Engineer: The target is a PRC-barrel domain-containing protein from Ermolyevavirinae: MNKFKCVASSIRPDRNGNAFTLESIKKFENLEKPILVNYDQSRVVGRVTDAEVVDGKLIVSGELVVDITDLFVAPSFRSIDAYVEPDSDTLVHTNIEVMSYGLTTSHSDYEATPVEFLKED

The starting antibody Fv, numbered sequentially along each chain, with H: and L: marking its heavy and light residues and target residues left unprefixed, is: VH: EVQLVQSGAEVKKPGESLKISCKGSGYTFEDYNIGWVRQMPGKGLEWMGMIDPEDSKIYYSEKFKVQVTISADKSISTAYLQWSSLKASDTAMYYCARLPSAFPQFILYWGQGTLVTVSS VL: DIVMTQTPLSLSVTPGQPASISCRSSQSLIDSDGQNSLHWYLQKPGQSPQLLIYEDTTRLSGVPDRFSGSGSGTDFTLKISRVEAEDVGVYYCMQHQDYLYTFGQGTKVEIK

The two are predicted to dock like this:
């Protein structure tokens, strides 16, 4: 297992016009969740073991079975409620259910960073 | 307040040309795409295509790309749908719609519709 | 092009009873963020369509909690837990990919 860290998401509106409230993104904090390929629950490729929101950014760390660079760990959630932010058509998610994370080669979040593999014993 | 106001109902004969309009107000017109949706009498919604008014790039549905022309004039915040030669089968309600320009995902704002009737 | 298939095309519901509408796509609608690019619209009689559910499950502000969306990938369901008179109209599922949009055929909901 290869240890990693990255920024998974943020409260900044993404390229698809979606945003979290601070309250909703903090629902990821202190939860350990699997990392999936194509969001398929039968295709687990790692785990997020630590998640914290710092300055509106969801910072995650954990372990992956791969060490391939230029990959992103993106949050997976079921959204229940949202409102449309005035003047921008941004959907702001206010009520979510945390599901898992996805390993992906693309990202919509402007603050997301590629996985950074850590050197640990 | 975001509004899309469409031109009034039209009654036409086959072979005539027609240009209907959709005027956007309450927002910066060129920051959003304008799409067109057809609804034939008693039928469902059909996506026709959309235009990015900033650069005039047009995304036609395959079914409609040779049947209609979509255009916009951002100087007057107006999008257009036009036919060079109407057919009776063009009888329908036509809606314009506003979509986010960055990554259009959903349609929140619709025009009131323009009824086009094509008959002898 | 993606094909969207709704079932049933029409249903009559006794007031206060549940209703369920299915939508099936010809290919997966899961986007790069793991969300389903599937939306539900309601067109009430004589009105323009209105967005009801965004990305399969998300209710917009002002949409009653008796409406819920579920499913993933290619199979989706809109449920109304207790149908009321103001719920009458035609429900459409819609998908988008690469600036192309497709509606389902519509499901007419009426009170019997």
């Amino acid at each position: 297992m290869n240890k990693f860290k990255c920024v998974a998401s943020s409260i900044r509106p993404d390229r698809n016009g979606n945003a979290f409230t601070l309250e909703s993104i903090k629902k990821f904090e202190n939860l350990e969740k699997p990392i999936l390929v194509n969001y398929d629950q039968s295709r687990v490729v790692g785990r997020v073991t630590d998640a914290e929101v710092v300055d509106g950014k969801l910072i995650v760390s954990g372990e992956l079975v791969v060490d391939i660079t230029d990959l992103f760990v993106a949050p997976s959630f079921r959204s229940i409620d949202a409102y449309v932010e005035p003047d921008s058509d941004t959907l702001v998610h206010t009520n979510i259910e945390v599901m898992s994370y996805g390993l992906t080669t693309s990202h919509s979040d402007y603050e997301a960073t590629p996985v950074e593999f850590l050197k640990e014993d | 307040e975001v509004q899309l106001v469409q031109s009034g109902a039209e009654v036409k004969k086959p072979g005539e040309s027609l240009k209907i309009s959709c005027k956007g107000s309450g927002y910066t017109f060129e920051d959003y795409n304008i799409g067109w949706v057809r609804q034939m009498p008693g039928k469902g919604l059909e996506w026709m295509g959309m235009i990015d008014p900033e650069d005039s790039k047009i995304y036609y549905s395959e079914k409609f790309k040779v049947q209609v022309t979509i255009s916009a004039d951002k100087s007057i915040s107006t999008a257009y749908l036009q036919w060079s030669s109407l057919k009776a089968s063009d009888t329908a309600m036509y809606y314009c719609a506003r979509l986010p320009s960055a990554f259009p995902q959903f349609i929140l704002y619709w025009g009131q519709g323009t009824l086009v009737t094509v008959s002898s | 092009d993606i094909v969207m298939t709704q079932t049933p095309l029409s249903l009559s519901v006794t007031p206060g009873q549940p209703a369920s509408i299915s939508c099936r796509s010809s290919q997966s609608l899961i986007d790069s963020d793991g969300q389903n690019s599937l939306h539900w619209y309601l067109q009430k009689p004589g009105q323009s369509p209105q967005l009801l559910i965004y990305e399969d499950t998300t209710r917009l502000s002002g949409v009653p909690d008796r409406f819920s969306g579920s499913g993933s990938g290619t199979d989706f369901t809109l449920k109304i837990s207790r149908v009321e008179a103001e719920d009458v109209g035609v429900y459409y599922c819609m998908q988008h990919q690469d600036y192309l949009y497709t509606f389902g055929q519509g499901t007419k909901v009426e009170i019997k």

Analyst: Every structure and binding outcome discussed here is a computational prediction, not a measurement.

Engineer: What would you anticipate from H:F103N, L:S32D, L:Q35K and L:S37L together?

Analyst: A predicted decline. In the parent, the best design so far, H:F103 rests against R15 and N16, L:Q35 hydrogen-bonds to the F77 backbone, L:S32 grazes Y39, and L:S37 makes no lasting contact. The variant cannot be placed reliably, so no single mutation takes the blame.

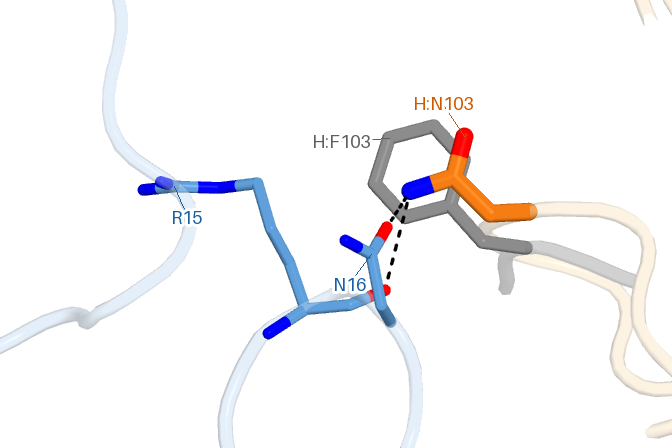
H:F103N beside R15 and N16, with the old side chain gray, the new one orange and target residues blue. In every panel, a dashed line is a polar contact in that particular model; only those that persist from model to model count as bonds in the text.

Engineer: True or false: L:L60V with L:S61D favors binding.

Analyst: False; the pair is predicted to disfavor it. L:L60 lightly touches A82, V84 and L91, while L:S61 pairs backbones with A82 and lies against Y83. The variant's position is uncertain, so contacts cannot explain the decline.

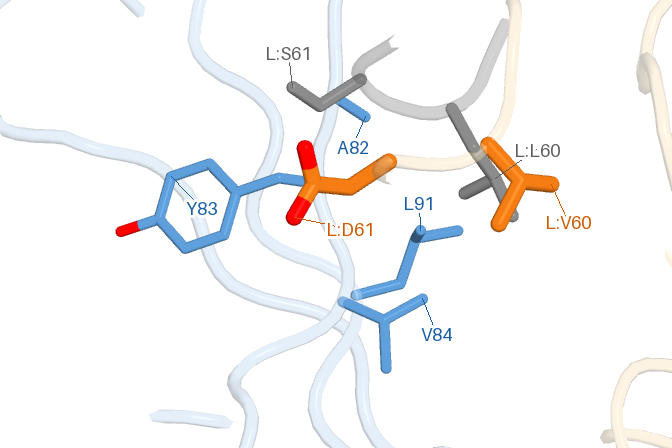
L:S61D and L:L60V with A82, Y83, V84 and L91.

Engineer: Does binding go down after H:R98F?

Analyst: Yes, predicted binding falls. H:R98 forms a salt bridge with D89, which phenylalanine cannot do. No dependable pose emerges, but losing that charge pair is a plausible cause.

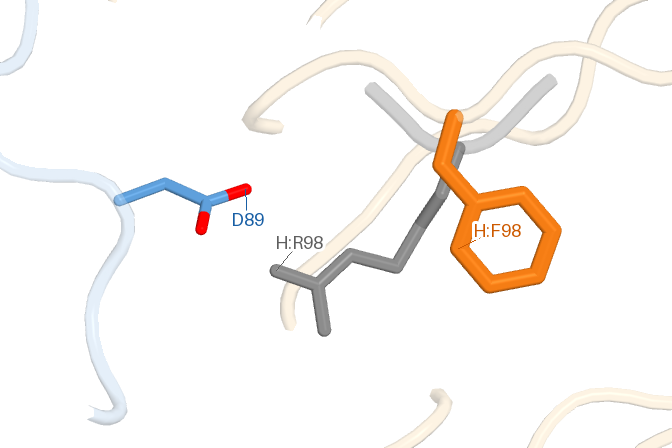
H:R98F near D89, with the variant overlaid on the parent's pose.

Engineer: Which way does binding move with H:Y109R and L:T57E?

Analyst: Downward, in the prediction. H:Y109 only brushes D89, whereas L:T57 leans on R78 and hydrogen-bonds to the S79 backbone. Both new charges look complementary to their neighbours, yet the variant has no trustworthy placement. Nearby opposite charges apparently aren't enough.

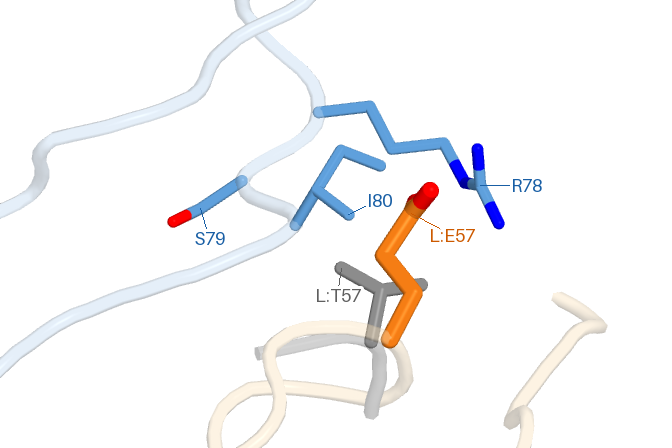
L:T57E near R78, S79 and I80, with the variant overlaid on the parent's pose.

Engineer: How does H:Y32R alter recognition of the target?

Analyst: Predicted recognition improves greatly. This CDR-H1 tyrosine merely rests against D89, while arginine forms a salt bridge with it, joining H:R98. The acidic target loop, which also carries D87, probably welcomes the extra positive charge. This variant becomes the parent.

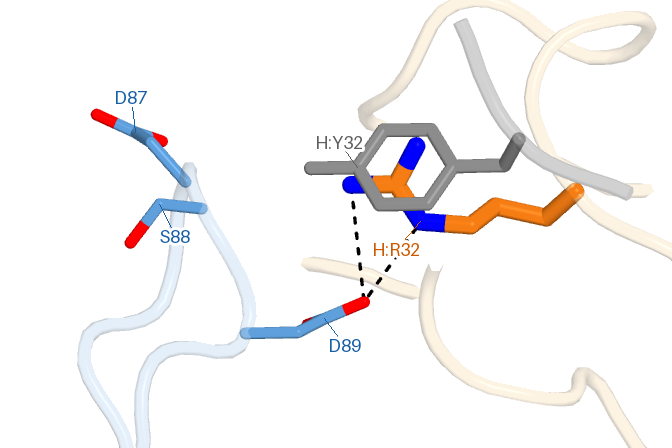
H:Y32R with D87, S88 and D89.

Engineer: What would you expect from H:P100F?

Analyst: A large predicted decline. The CDR-H3 proline sits against D89; phenylalanine also reaches G17 and L91, and L:T58 gains a backbone pairing with S79. Those added contacts don't explain the loss, though the bulky ring may be hard to accommodate.

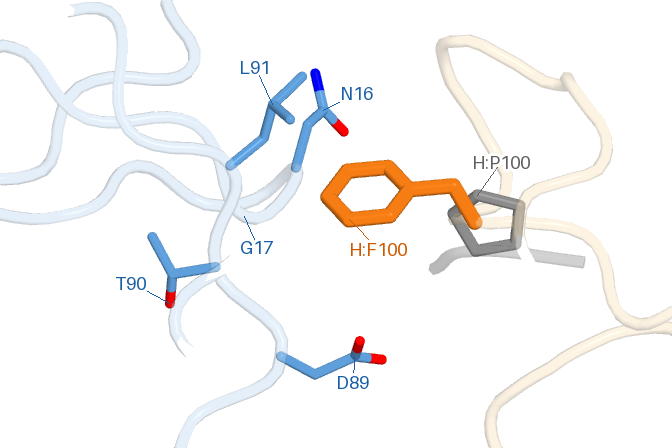
H:P100F near G17, D89 and L91, with the parent overlaid on the variant's pose.

Engineer: True or false: H:P100T favors binding.

Analyst: True, as modelled. Threonine lies against D89 just as proline does, so the contacts offer no clear reason. A small polar residue may suit this acidic neighbour while relaxing proline's backbone constraint. The mutation is carried forward.

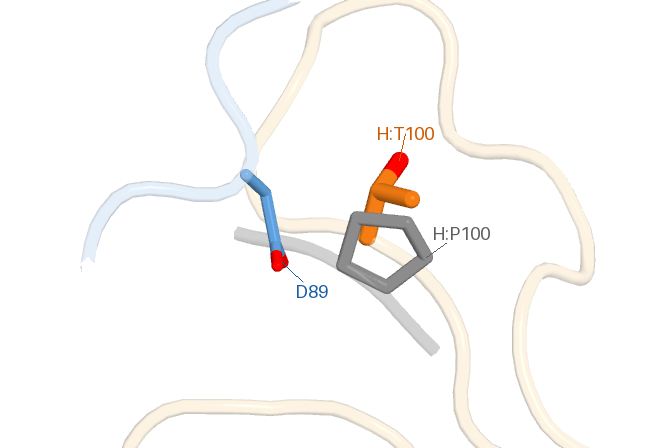
H:P100T beside D89.

Engineer: Does binding drop with H:A102G and L:Y54L?

Analyst: No, it is predicted to rise. H:G102 skims N16 as alanine does, and leucine at framework position L:54 keeps tyrosine's contact with L91. Elsewhere, H:F106 now meets V84. The hydrophobic surfaces may fit better, but neither mutation can be credited alone. Both join the parent.

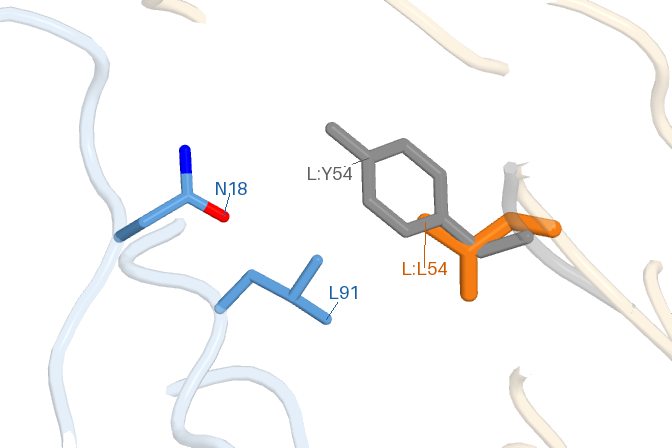
L:Y54L with N18 and L91.

Engineer: For L:G34I, what is the direction of any change?

Analyst: Essentially none in computed binding. The CDR-L1 glycine grazes Y39, while isoleucine finds no steady partner. L:Q35 also loses its hydrogen bond to F77, suggesting that this edge of the interface tolerates some change. The parent keeps glycine.

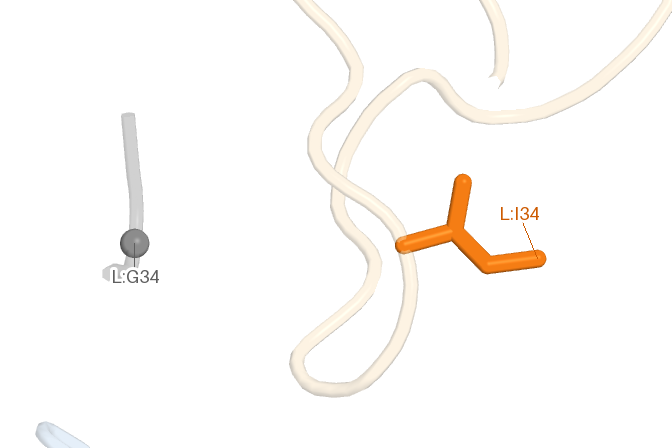
L:G34I, with the parent overlaid on the variant's pose and no target residue close enough to draw.

Engineer: How do H:R98L, H:L99D, H:G102F and L:S32L together affect recognition?

Analyst: Modelled recognition worsens sharply. H:F102 reaches G17, D89 and L91, where glycine only brushes N16, but H:L98 gives up the D89 salt bridge. Neither H:D99 nor L:L32 holds a contact, H:T100 leaves D89, and H:F106 leaves V84. The missing bridge is a likely contributor, consistent with H:R98F.

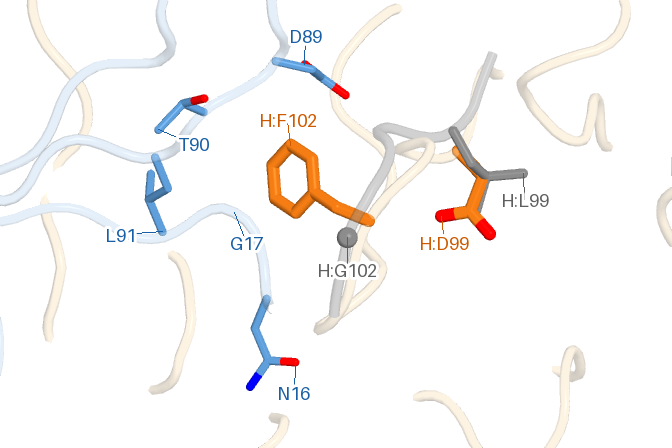
H:G102F and H:L99D with N16, G17, D89 and L91.

Engineer: What do you anticipate from H:G102F, H:F103D, H:F106M and L:S61D?

Analyst: A predicted improvement. H:F102 now covers G17, V84 and L91, a nonpolar patch suited to an aromatic ring. H:D103 keeps phenylalanine's packing and backbone pairing with N16 and adds a backbone hydrogen bond to N18. H:M106 lets go of V84, L:D61 retains serine's contacts with A82 and Y83, and H:R32 settles against D89.

All four mutations enter the parent, though their contributions aren't separated. H:G102F and L:S61D also appear in earlier, poorer variants, so a group's outcome need not describe each member.

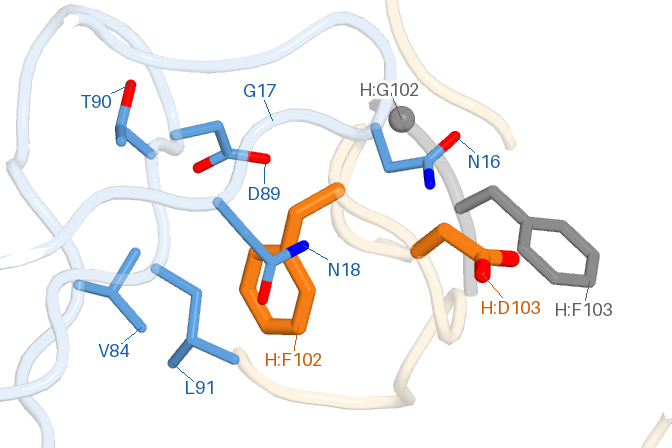
H:G102F and H:F103D with N16, G17, N18, V84 and L91.

Engineer: True or false: H:F102N with L:D61S favors binding.

Analyst: False; weaker binding is expected. Asparagine keeps G17 but loses V84 and L91, and H:R32 no longer presses against D89. Serine at L:61 makes the same contacts as aspartate, so lost hydrophobic coverage is the likelier cause.

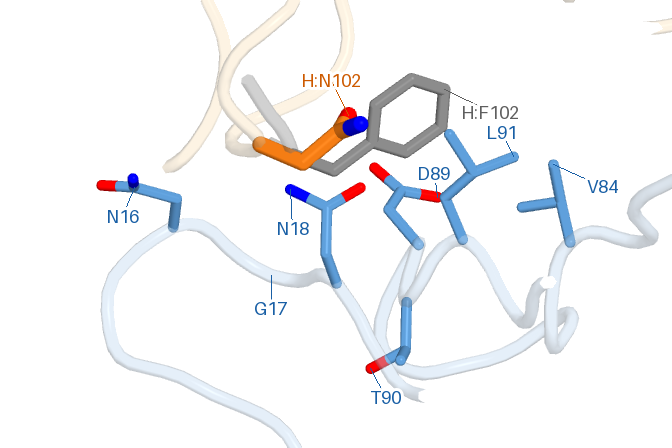
H:F102N with G17, V84, D89 and L91.

Engineer: Does binding fall after H:F102I, L:T57Q, L:R59S and L:D61M?

Analyst: Yes, steeply, in the prediction. H:I102 touches G17 and D89 but misses V84 and L91. L:Q57 stays against R78 without the S79 hydrogen bond, L:S59 keeps its backbone pairing but forfeits the D81 salt bridge, and L:M61 preserves the existing contacts. H:R32 and H:D103 also lose packing. H:P104 picks up L91, apparently too little to compensate.

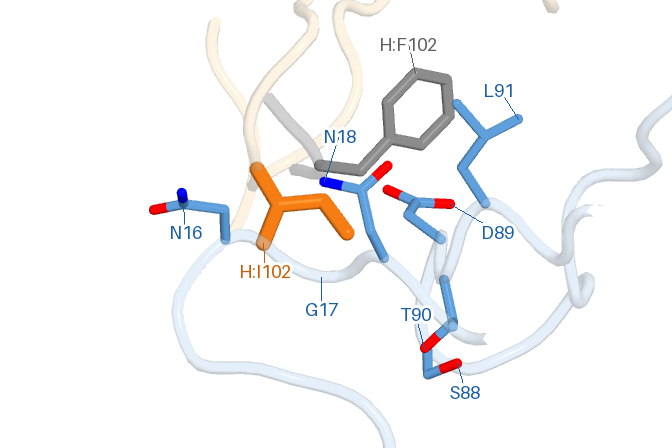
H:F102I with N16, G17, D89 and L91.

Engineer: Which direction does binding take with H:T100R, L:Q35L, L:T58F and L:R59Y?

Analyst: Far downward, as computed. H:R100 hydrogen-bonds to the backbones of N16, G17 and D89 and reaches L91, but H:F102 shifts from V84 and L91 to N16 and D89, and H:D103 loses its backbone pairing with N16. L:L35 drops the F77 bond.

In CDR-L2, L:F58 still touches S79 but loses the hydrogen bond and the packing with D81 and A82. L:Y59 keeps the A82 backbone bond, losing the one to I80 and the D81 salt bridge. Bulkier residues may be disturbing both main contact regions.

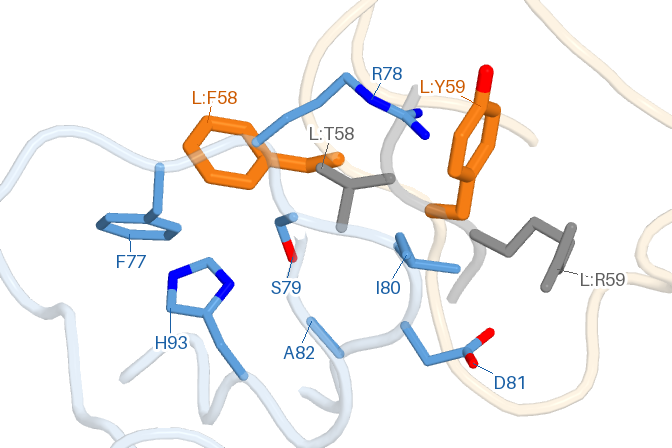
L:T58F and L:R59Y with S79, I80, D81 and A82.

Engineer: How does L:L60W change recognition?

Analyst: It is predicted to worsen greatly. Tryptophan presses on V84 and L91, which leucine only grazes, and L:D33 gains a backbone hydrogen bond to Y39. However, H:L108 loses V84, so the large ring may be crowding a patch that the heavy chain already occupies.

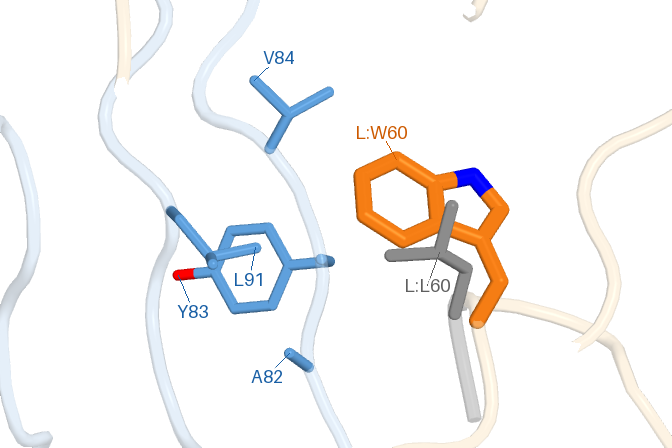
L:L60W with A82, Y83, V84 and L91.

Engineer: Which design is best overall?

Analyst: The one carrying H:Y32R, H:P100T, H:A102F, H:F103D, H:F106M, L:Y54L and L:S61D. It is predicted to bind far better than the start, with a confidently modelled interface: VH: EVQLVQSGAEVKKPGESLKISCKGSGYTFEDRNIGWVRQMPGKGLEWMGMIDPEDSKIYYSEKFKVQVTISADKSISTAYLQWSSLKASDTAMYYCARLTSFDPQMILYWGQGTLVTVSS VL: DIVMTQTPLSLSVTPGQPASISCRSSQSLIDSDGQNSLHWYLQKPGQSPQLLILEDTTRLDGVPDRFSGSGSGTDFTLKISRVEAEDVGVYYCMQHQDYLYTFGQGTKVEIK

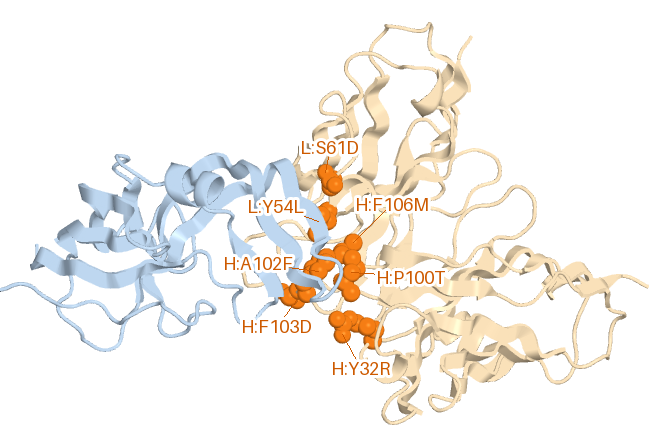
The whole final complex, with the target pale blue, the binder pale orange and side chains that differ from the start as orange spheres.

Engineer: What does this target want from a binder?

Analyst: The predictions favor arginines at H:32 and H:98 against D89, and a small residue such as threonine at H:100. On evidence from combined mutations, they also favor phenylalanine at H:102 over G17, V84 and L91, a patch shared with H:L108 and L:L54, while H:D103 pairs backbones with N16.

They favor keeping CDR-L2 along the target strand from R78 to Y83: threonines at L:57 and L:58 for S79, arginine at L:59 for D81, and backbone hydrogen bonds from L:59 and L:61, the latter surviving several side-chain changes.

They disfavor bulk at H:100, tryptophan at L:60, and combinations that break the salt bridges or put aromatics at L:58 and L:59. Added contacts tend not to improve predicted binding when they displace existing ones.